# An antibody Fv against a Hyphomicrobiales GIY-YIG domain-containing protein

Target sequence: MSRNAQRALRDSYKQTPRKAGIYAIRCPGLNAAWIGTSKDLEKAQNRHWFTLKMGTHHLPALQTAWKNEGETAFEYEILETLDDDLSPLARENALKEKLAAWQVKLNAQIL

Starting Fv: VH: EVQLVESGGGLVQPGGSLRLSCAASGFTFSLSSSSWVRQAPGKGLEWVATIFRSNGRTYYLDSVKGRFTISRDSSKNTLYLQMNSLRAEDTAVYYCAPSFSFQYAYWGQGTLVTVSS VL: DIQMTQSPSSLSASVGDRVTITCKASQNINYYLAWYQQKPGKAPKTLIYLADSLSTGVPSRFSGSGSGTDFTLTISSLQPEDFATYFCLQHNNYPYTFGQGTKVEIK

The predicted pose of the binder on its target:
Amino acid sequence: MSRNAQRALRDSYKQTPRKAGIYAIRCPGLNAAWIGTSKDLEKAQNRHWFTLKMGTHHLPALQTAWKNEGETAFEYEILETLDDDLSPLARENALKEKLAAWQVKLNAQIL
Amino acid sequence: EVQLVESGGGLVQPGGSLRLSCAASGFTFSLSSSSWVRQAPGKGLEWVATIFRSNGRTYYLDSVKGRFTISRDSSKNTLYLQMNSLRAEDTAVYYCAPSFSFQYAYWGQGTLVTVSS
Amino acid sequence: DIQMTQSPSSLSASVGDRVTITCKASQNINYYLAWYQQKPGKAPKTLIYLADSLSTGVPSRFSGSGSGTDFTLTISSLQPEDFATYFCLQHNNYPYTFGQGTKVEIK
């Protein structure tokens, strides 16, 4: 198999690049928002939903809201994505900076 | 670059059905809650339906509830609106609009649905 | 349901004028309000989100203000490309609702 054919085969199996960024959890109608960062925005929801369903989420206010409103009432919203080509250090610094800005804008709790 | 292309509109008689599609490139529907918004000729904007990213929960405008179904297919990166029991008042341009940062940041060009005898 | 009332329904203005459009909610929507611009035959475009945040690429002559129930979109110096219809939208709770729109016309 030629080097060009090997590259084409590898590229056809590539997954969509993971997106890092800032996200929010919100229940429409409630005056509260919870925000966090993730290196993989597609998967960040799963960690929170798992602990919320188990009743073991570390934020009591969110766990209480989840119990009171029910799980289907909660929305996961992407607030901002980062460029794919940032270095690990630049990405970490950008996530911290942008999270702080979003916290002020939304008056949100940090996840 | 994000592109959203609605399709599936057309002329249909009252009581008929249509399925609208919104194909995305440069953007992945699994990353956001998404809505359909419509505009009757010469009229304002009206929200029609939303599907949550988080759990697939749906919300509908009361006048379309029970007749319209919003759905998405992540493998095709496509948002759908199944419209049944169509009425003359459903005549509009239909836009798909994903939500980011609590706004509709991207809009397609829309697809026209005309319901007329 | 949350009713959104826009004022005025239409206005005529000259290039360079300061234009103010208001949007009033029937109940508290906090800051979950966006402003959209629409030109004839085109899809809407976001101007302002979360009441006062300027969307990417939108000129700084546009600004939004307000919270709770009373919101304002301001165009500080109207330009030829700003003649359009403007809508507010509340994202506080379902059903999401638009104002009826404000058409800004050339004088």

The site centres on a target strand that runs from Glu75 to Glu80 and mixes acidic side chains with the hydrophobic Ile78 and Leu79. Nearby are the strand residue Arg26, the loop from Pro28 to Asn31, and a helix bearing Trp102, Lys105 and Leu106. The heavy chain covers the acidic strand and reaches target Glu42, Gln45 and Trp49, while the light chain covers Arg26, the loop and the Lys105 helix.

All structures and outcomes here are computed predictions of the interface, not measurements. Numbering is sequential along each chain, and each round tests a swap on the working design, the best design up to that point.

## The light-chain face and the CDR-H3 loop

Round 1 is light-chain Y32F, probably a neutral change for predicted binding. Tyr32 in CDR-L1 lies against target Arg26 and hydrogen-bonds to it. Phenylalanine gives up the hydrogen bond but keeps the packing, which suggests that the ring matters more than its hydroxyl. The working design keeps tyrosine.

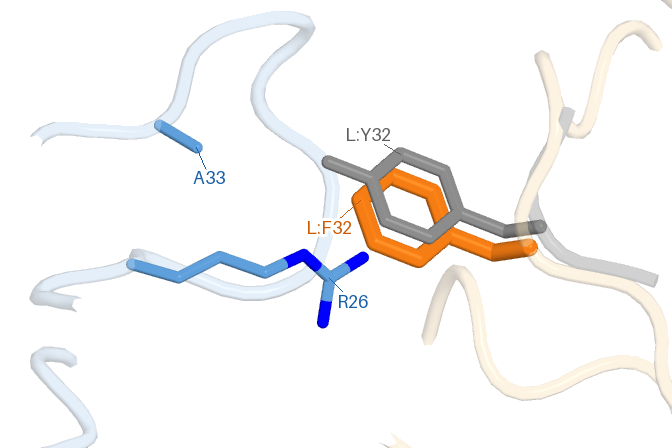
Light-chain Y32F near target Arg26 and Ala33, with the old side chain in gray, the new one in orange and target residues in blue. Only one of the repeated predictions is pictured each time, with dashes for its possible hydrogen bonds; the discussion ignores those that don't recur across predictions.

For light-chain D52Y in round 2, the model expects binding to fall sharply. Asp52 in CDR-L2 forms a salt bridge with target Lys105. The tyrosine variant cannot be placed reliably, so its contacts are unknown, but replacing a small charge partner with a bulky neutral ring is a plausible cause. Aspartate stays.

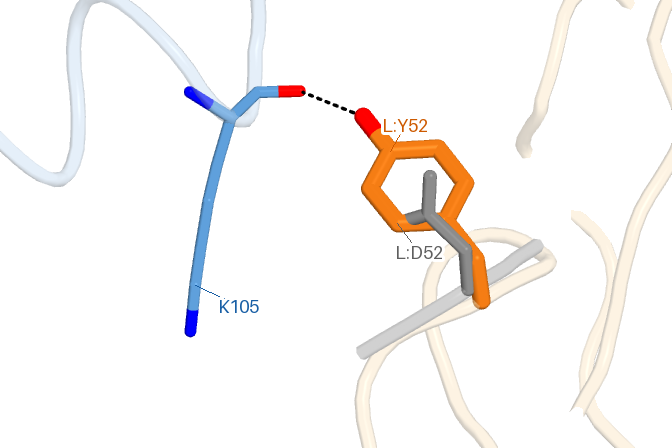
Light-chain D52Y beside target Lys105.

In round 3, light-chain Y49A yields a binder predicted to grip the target far less firmly than the working design. This framework tyrosine only grazes target Trp102, and alanine makes no consistent contact. So little lost contact does not explain so large a drop, though the ring may support the neighbouring binding loops. The swap is dropped.

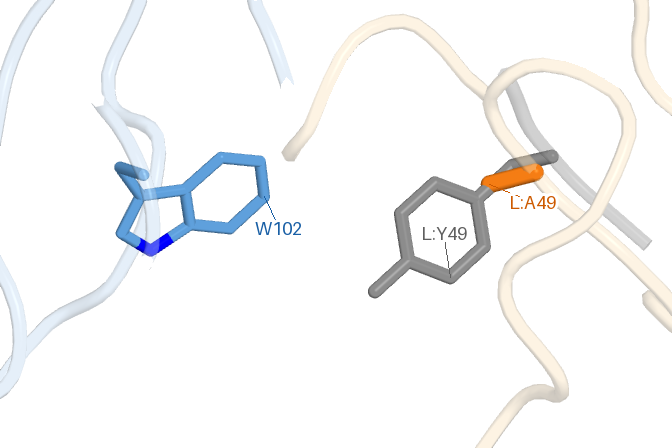
Light-chain Y49A beside target Trp102.

When round 4 introduces heavy-chain F100L, the predicted verdict is a large impairment. Phe100 in CDR-H3 rests against target Ile78, and its backbone hydrogen-bonds to target Glu77. With leucine, the model finds no dependable arrangement. Hydrophobicity alone appears insufficient, and the ring's size or flat shape may help seat the loop. Phenylalanine stays.

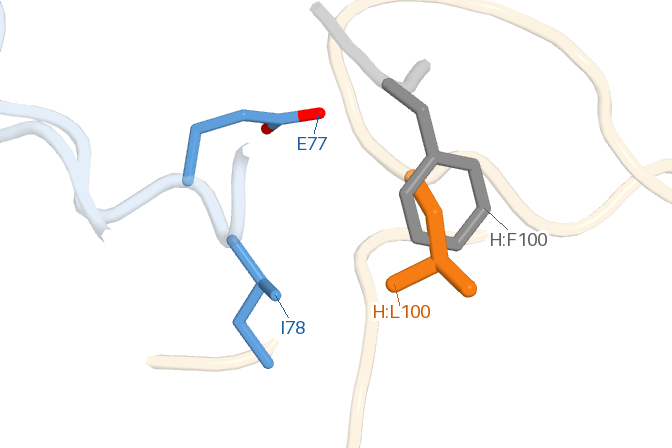
Heavy-chain F100L with target Glu77 and Ile78.

Round 5 tries light-chain N92Y on the target: a probable improvement in modelled binding. Asn92 in CDR-L3 uses its backbone to hydrogen-bond with target Arg26 and the backbone of Gly29. Tyrosine preserves these bonds, adds a side-chain hydrogen bond to the Gly29 backbone, and lies over Gly29 and Leu30. Glycine leaves the target's main chain accessible, so the gain likely comes from covering it with a flat ring that also carries a polar group. N92Y enters the working design.

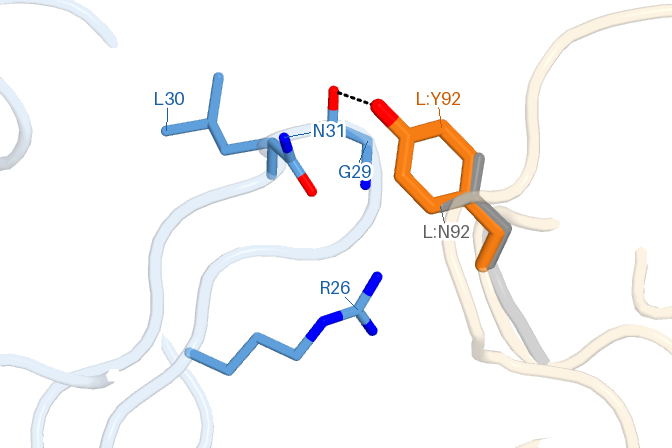
Light-chain N92Y with target Arg26, Gly29, Leu30 and Asn31.

## The acidic strand and the Lys105 helix

Round 6 is heavy-chain S33D, probably a much worse binder according to the model. Ser33 in CDR-H1 sits at the edge of contact with target Glu75 and Glu77. The aspartate variant has no trustworthy placement, but repulsion between a new carboxylate and those glutamates is a reasonable inference. Serine stays.

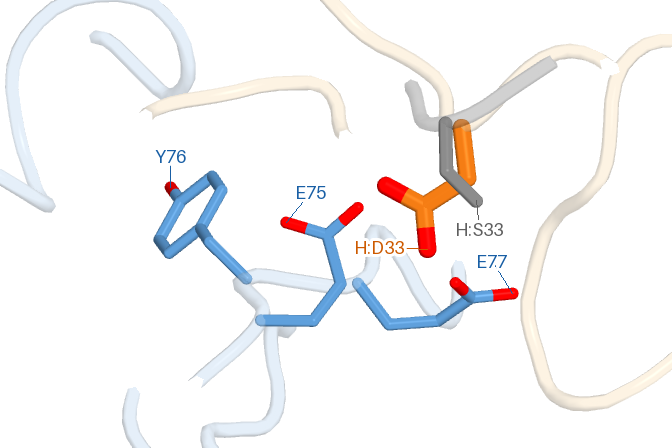
Heavy-chain S33D, with the variant laid onto the earlier design's pose, near target Glu75, Tyr76 and Glu77.

For light-chain L50E in round 7, the model expects binding to fall steeply. Leu50 in CDR-L2 nestles against target Trp102 and Leu106, and its backbone hydrogen-bonds to Lys105. How the glutamate variant sits is uncertain. Putting a charge against this hydrophobic patch probably costs more than the nearby lysine can repay. Leucine is retained.

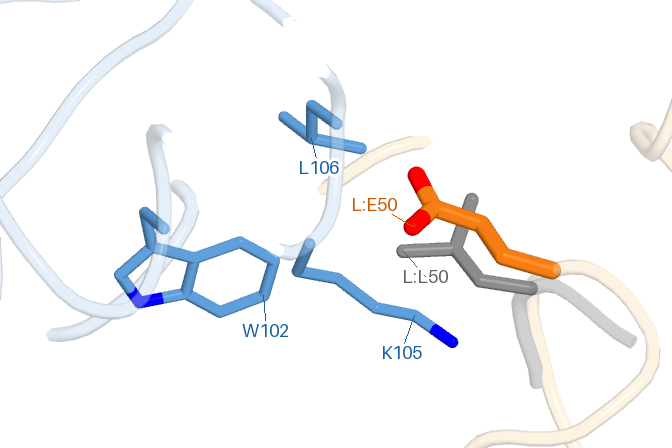
Light-chain L50E, with the variant laid onto the earlier design's pose, near target Trp102, Lys105 and Leu106.

In round 8, heavy-chain S99K yields a binder expected to hold the target less firmly than the working design. Ser99 in CDR-H3 hydrogen-bonds to target Glu77, whereas lysine forms salt bridges with Glu75 and Glu77 and leans on the latter. Heavy-chain Ser33 also gains a hydrogen bond to Glu75, and heavy-chain Arg53 gains packing against target Gln45.

However, the backbone hydrogen bonds from heavy-chain Phe100 to Glu77 and from light-chain His91 to target Arg26 disappear, as does the packing of light-chain Leu50 against target Trp102. The long side chain seems to pair its charge at the expense of the surrounding fit, and it is not kept.

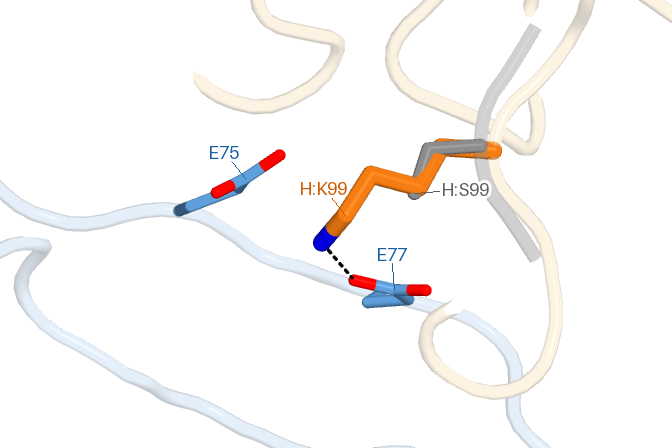
Heavy-chain S99K with target Glu75 and Glu77.

If heavy-chain S99I is introduced instead, as in round 9, the computed verdict is impairment. Isoleucine cannot make serine's side-chain hydrogen bond and only brushes target Glu77. The backbone bond from heavy-chain Phe100 to Glu77 is lost again. Since both larger residues disturb that bond, the position appears to suit a small polar side chain. Serine stays.

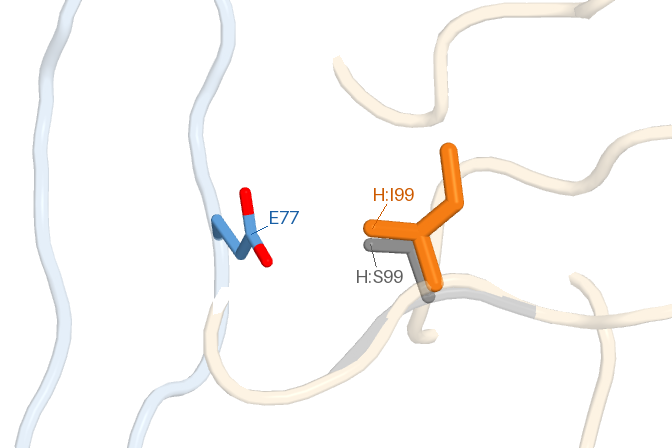
Heavy-chain S99I beside target Glu77.

## The CDR-L1 and CDR-H3 contacts

Round 10 tries light-chain Y32K on the target: a large predicted impairment. The swap removes the ring that lies against target Arg26, along with its hydrogen-bonding hydroxyl, and the model cannot settle on a placement. A positive charge facing arginine is a likely contributor. Tyrosine stays.

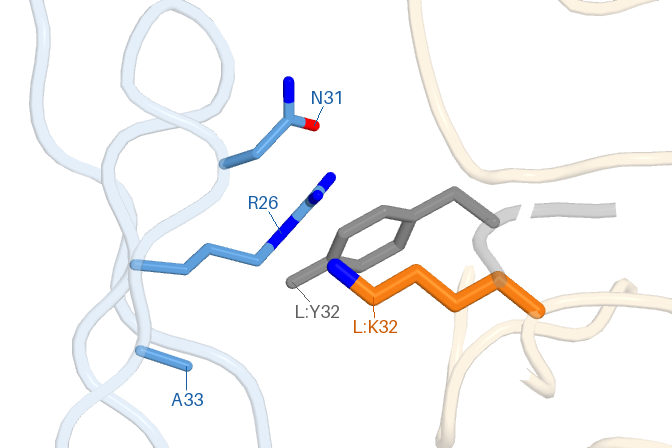
Light-chain Y32K with target Arg26, Asn31 and Ala33.

Round 11 is heavy-chain Q103Y, predicted to be a far worse binder. Gln103 in CDR-H3 makes only glancing contact with target Glu77, and the tyrosine variant gives no reliable structure to inspect. The contacts leave this result unexplained, although a bulky ring might disturb the loop's shape. Glutamine is retained.

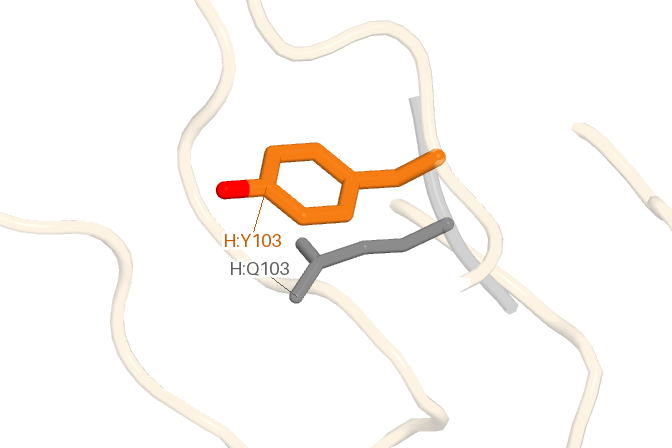
Heavy-chain Q103Y, with no target residue close enough to be drawn.

For light-chain Y32D in round 12, the model expects binding to drop a long way. Aspartate replaces tyrosine's packing and hydrogen bond with a salt bridge to target Arg26, and light-chain Asn93 gains contact with target Pro28. Meanwhile, light-chain His91 and Tyr92 lose their backbone hydrogen bonds to Arg26, and heavy-chain Phe102 loses contact with target Ala24. The ring may hold the arginine where the other loops can use it, a job that an opposite charge does not appear to do. The swap is dropped.

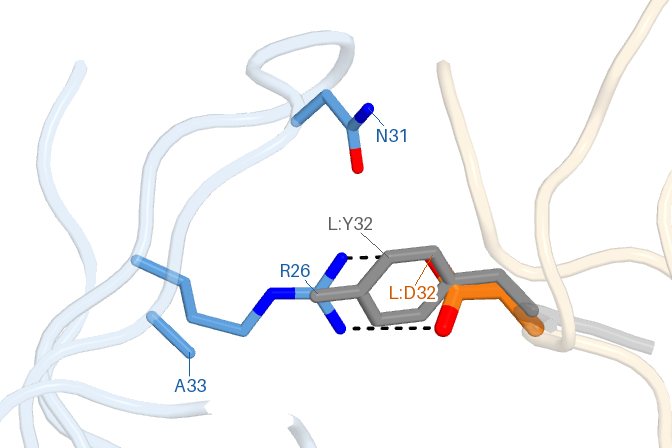
Light-chain Y32D with target Arg26, Asn31 and Ala33.

In round 13, heavy-chain S101D yields a binder modelled as gripping much less firmly than the working design. Ser101 in CDR-H3 runs close along the target strand. Its backbone hydrogen-bonds to Glu77 and to the backbone of Ile78, while its hydroxyl bonds to the backbone of Leu79, a residue it also packs against. The aspartate variant's position is unresolved. A larger, negative side chain that cannot donate a hydrogen bond probably fits poorly against this acidic strand. Serine stays.

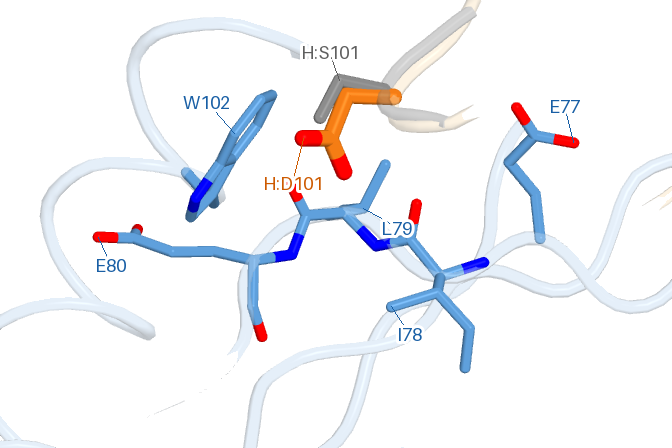
Heavy-chain S101D, with the variant laid onto the earlier design's pose, near target Glu77, Ile78, Leu79, Glu80 and Trp102.

When round 14 introduces light-chain Y32N, the predicted verdict is impairment. Asparagine scarcely reaches target Arg26, where tyrosine both packs and hydrogen-bonds. Light-chain Asn93 gains contact with target Pro28, but heavy-chain Phe100 loses its backbone bond to target Glu77. The neutral amide costs less than either charge, yet only phenylalanine matches tyrosine, which again points to the ring. The working design is unchanged.

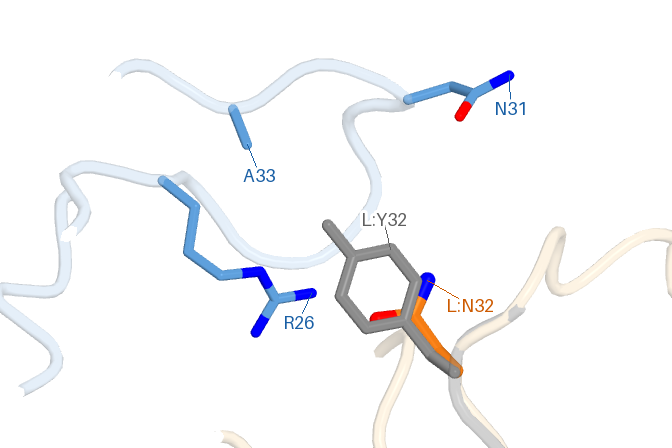
Light-chain Y32N with target Arg26, Asn31 and Ala33.

Round 15 tries heavy-chain F102R on the target: a probable severe impairment in computed binding. Phe102 in CDR-H3 sits among target Ala24, Arg26, Glu77, Leu79 and Leu106, with a backbone hydrogen bond to Glu77. Arginine leaves this pocket and touches target Ile78 instead. Heavy-chain Ser99 and Phe100 lose their bonds to Glu77, and Phe100 parts from Ile78, although heavy-chain Ser33 gains a bond to target Glu75. The phenyl ring seems to anchor the whole loop, and it stays.

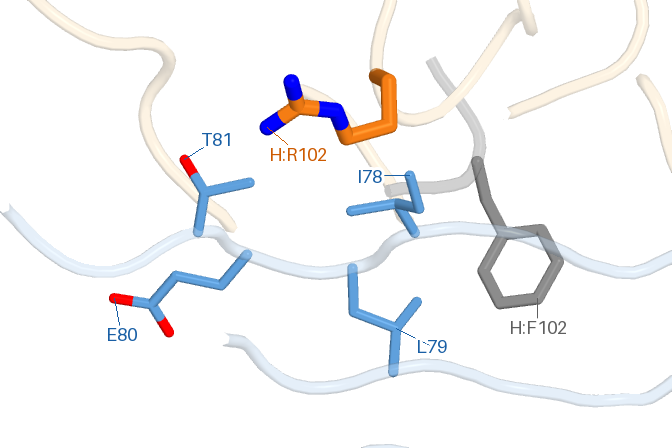
Heavy-chain F102R, with the old binder laid onto the new pose, near target Ile78, Leu79, Glu80 and Thr81.

Round 16 is light-chain Y31I, probably a better binder according to the model. Tyr31 in CDR-L1 lies against target Leu106 and hydrogen-bonds to its backbone. Isoleucine trades those contacts for packing against target Lys105, and heavy-chain Ser33 gains a hydrogen bond to target Glu75. A compact hydrophobic group may suit the lysine's aliphatic stem, but the contacts do not settle the cause, and the Ser33 bond also appears in variants that fare worse. Y31I is carried forward.

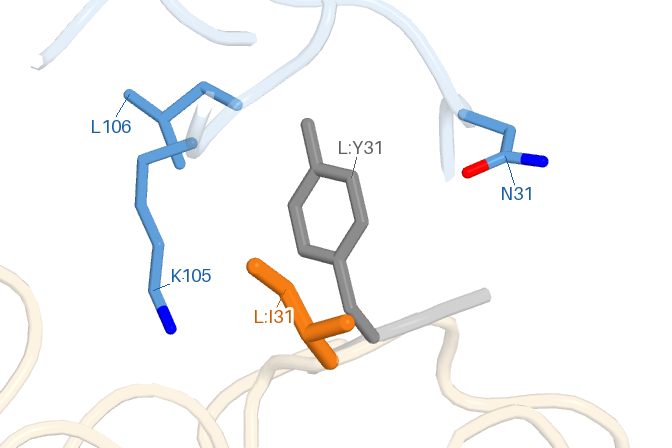
Light-chain Y31I with target Asn31, Lys105 and Leu106.

## The whole interface

The best design overall carries light-chain N92Y and Y31I with an unchanged heavy chain. It is predicted to bind far better than the starting Fv, and its interface is modelled with confidence.

Final Fv: VH: EVQLVESGGGLVQPGGSLRLSCAASGFTFSLSSSSWVRQAPGKGLEWVATIFRSNGRTYYLDSVKGRFTISRDSSKNTLYLQMNSLRAEDTAVYYCAPSFSFQYAYWGQGTLVTVSS VL: DIQMTQSPSSLSASVGDRVTITCKASQNINIYLAWYQQKPGKAPKTLIYLADSLSTGVPSRFSGSGSGTDFTLTISSLQPEDFATYFCLQHYNYPYTFGQGTKVEIK

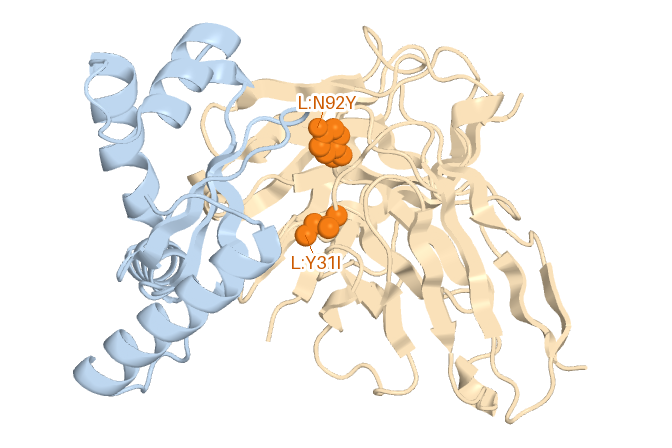
The whole final complex, with the target in pale blue, the binder in pale orange and the side chains changed by light-chain Y31I and N92Y as orange spheres.

On the heavy chain, the predictions favor a CDR-H3 fitted closely to the target strand. That means small hydrogen-bonding serines at 99 and 101, phenylalanine at 100 against target Ile78, and phenylalanine at 102 in the pocket bounded by target Arg26, Leu79 and Leu106. CDR-H2 also makes contacts around target Gln45 and Glu75, but no round tests them.

On the light chain, they favor an aromatic ring at 32 against target Arg26 and tyrosine at 92 over target Gly29 and Leu30. Along the target's Lys105 helix, they favor hydrophobic isoleucine at 31 and leucine at 50, with aspartate at 52 as the lysine's charge partner.

The predictions argue against acids at heavy-chain 33 and 101 or light-chain 50, added bulk at heavy-chain 99 and 103, arginine at heavy-chain 102, and trimming light-chain Tyr49 to alanine. They also disfavor new salt bridges that come at the cost of existing packing and backbone hydrogen bonds.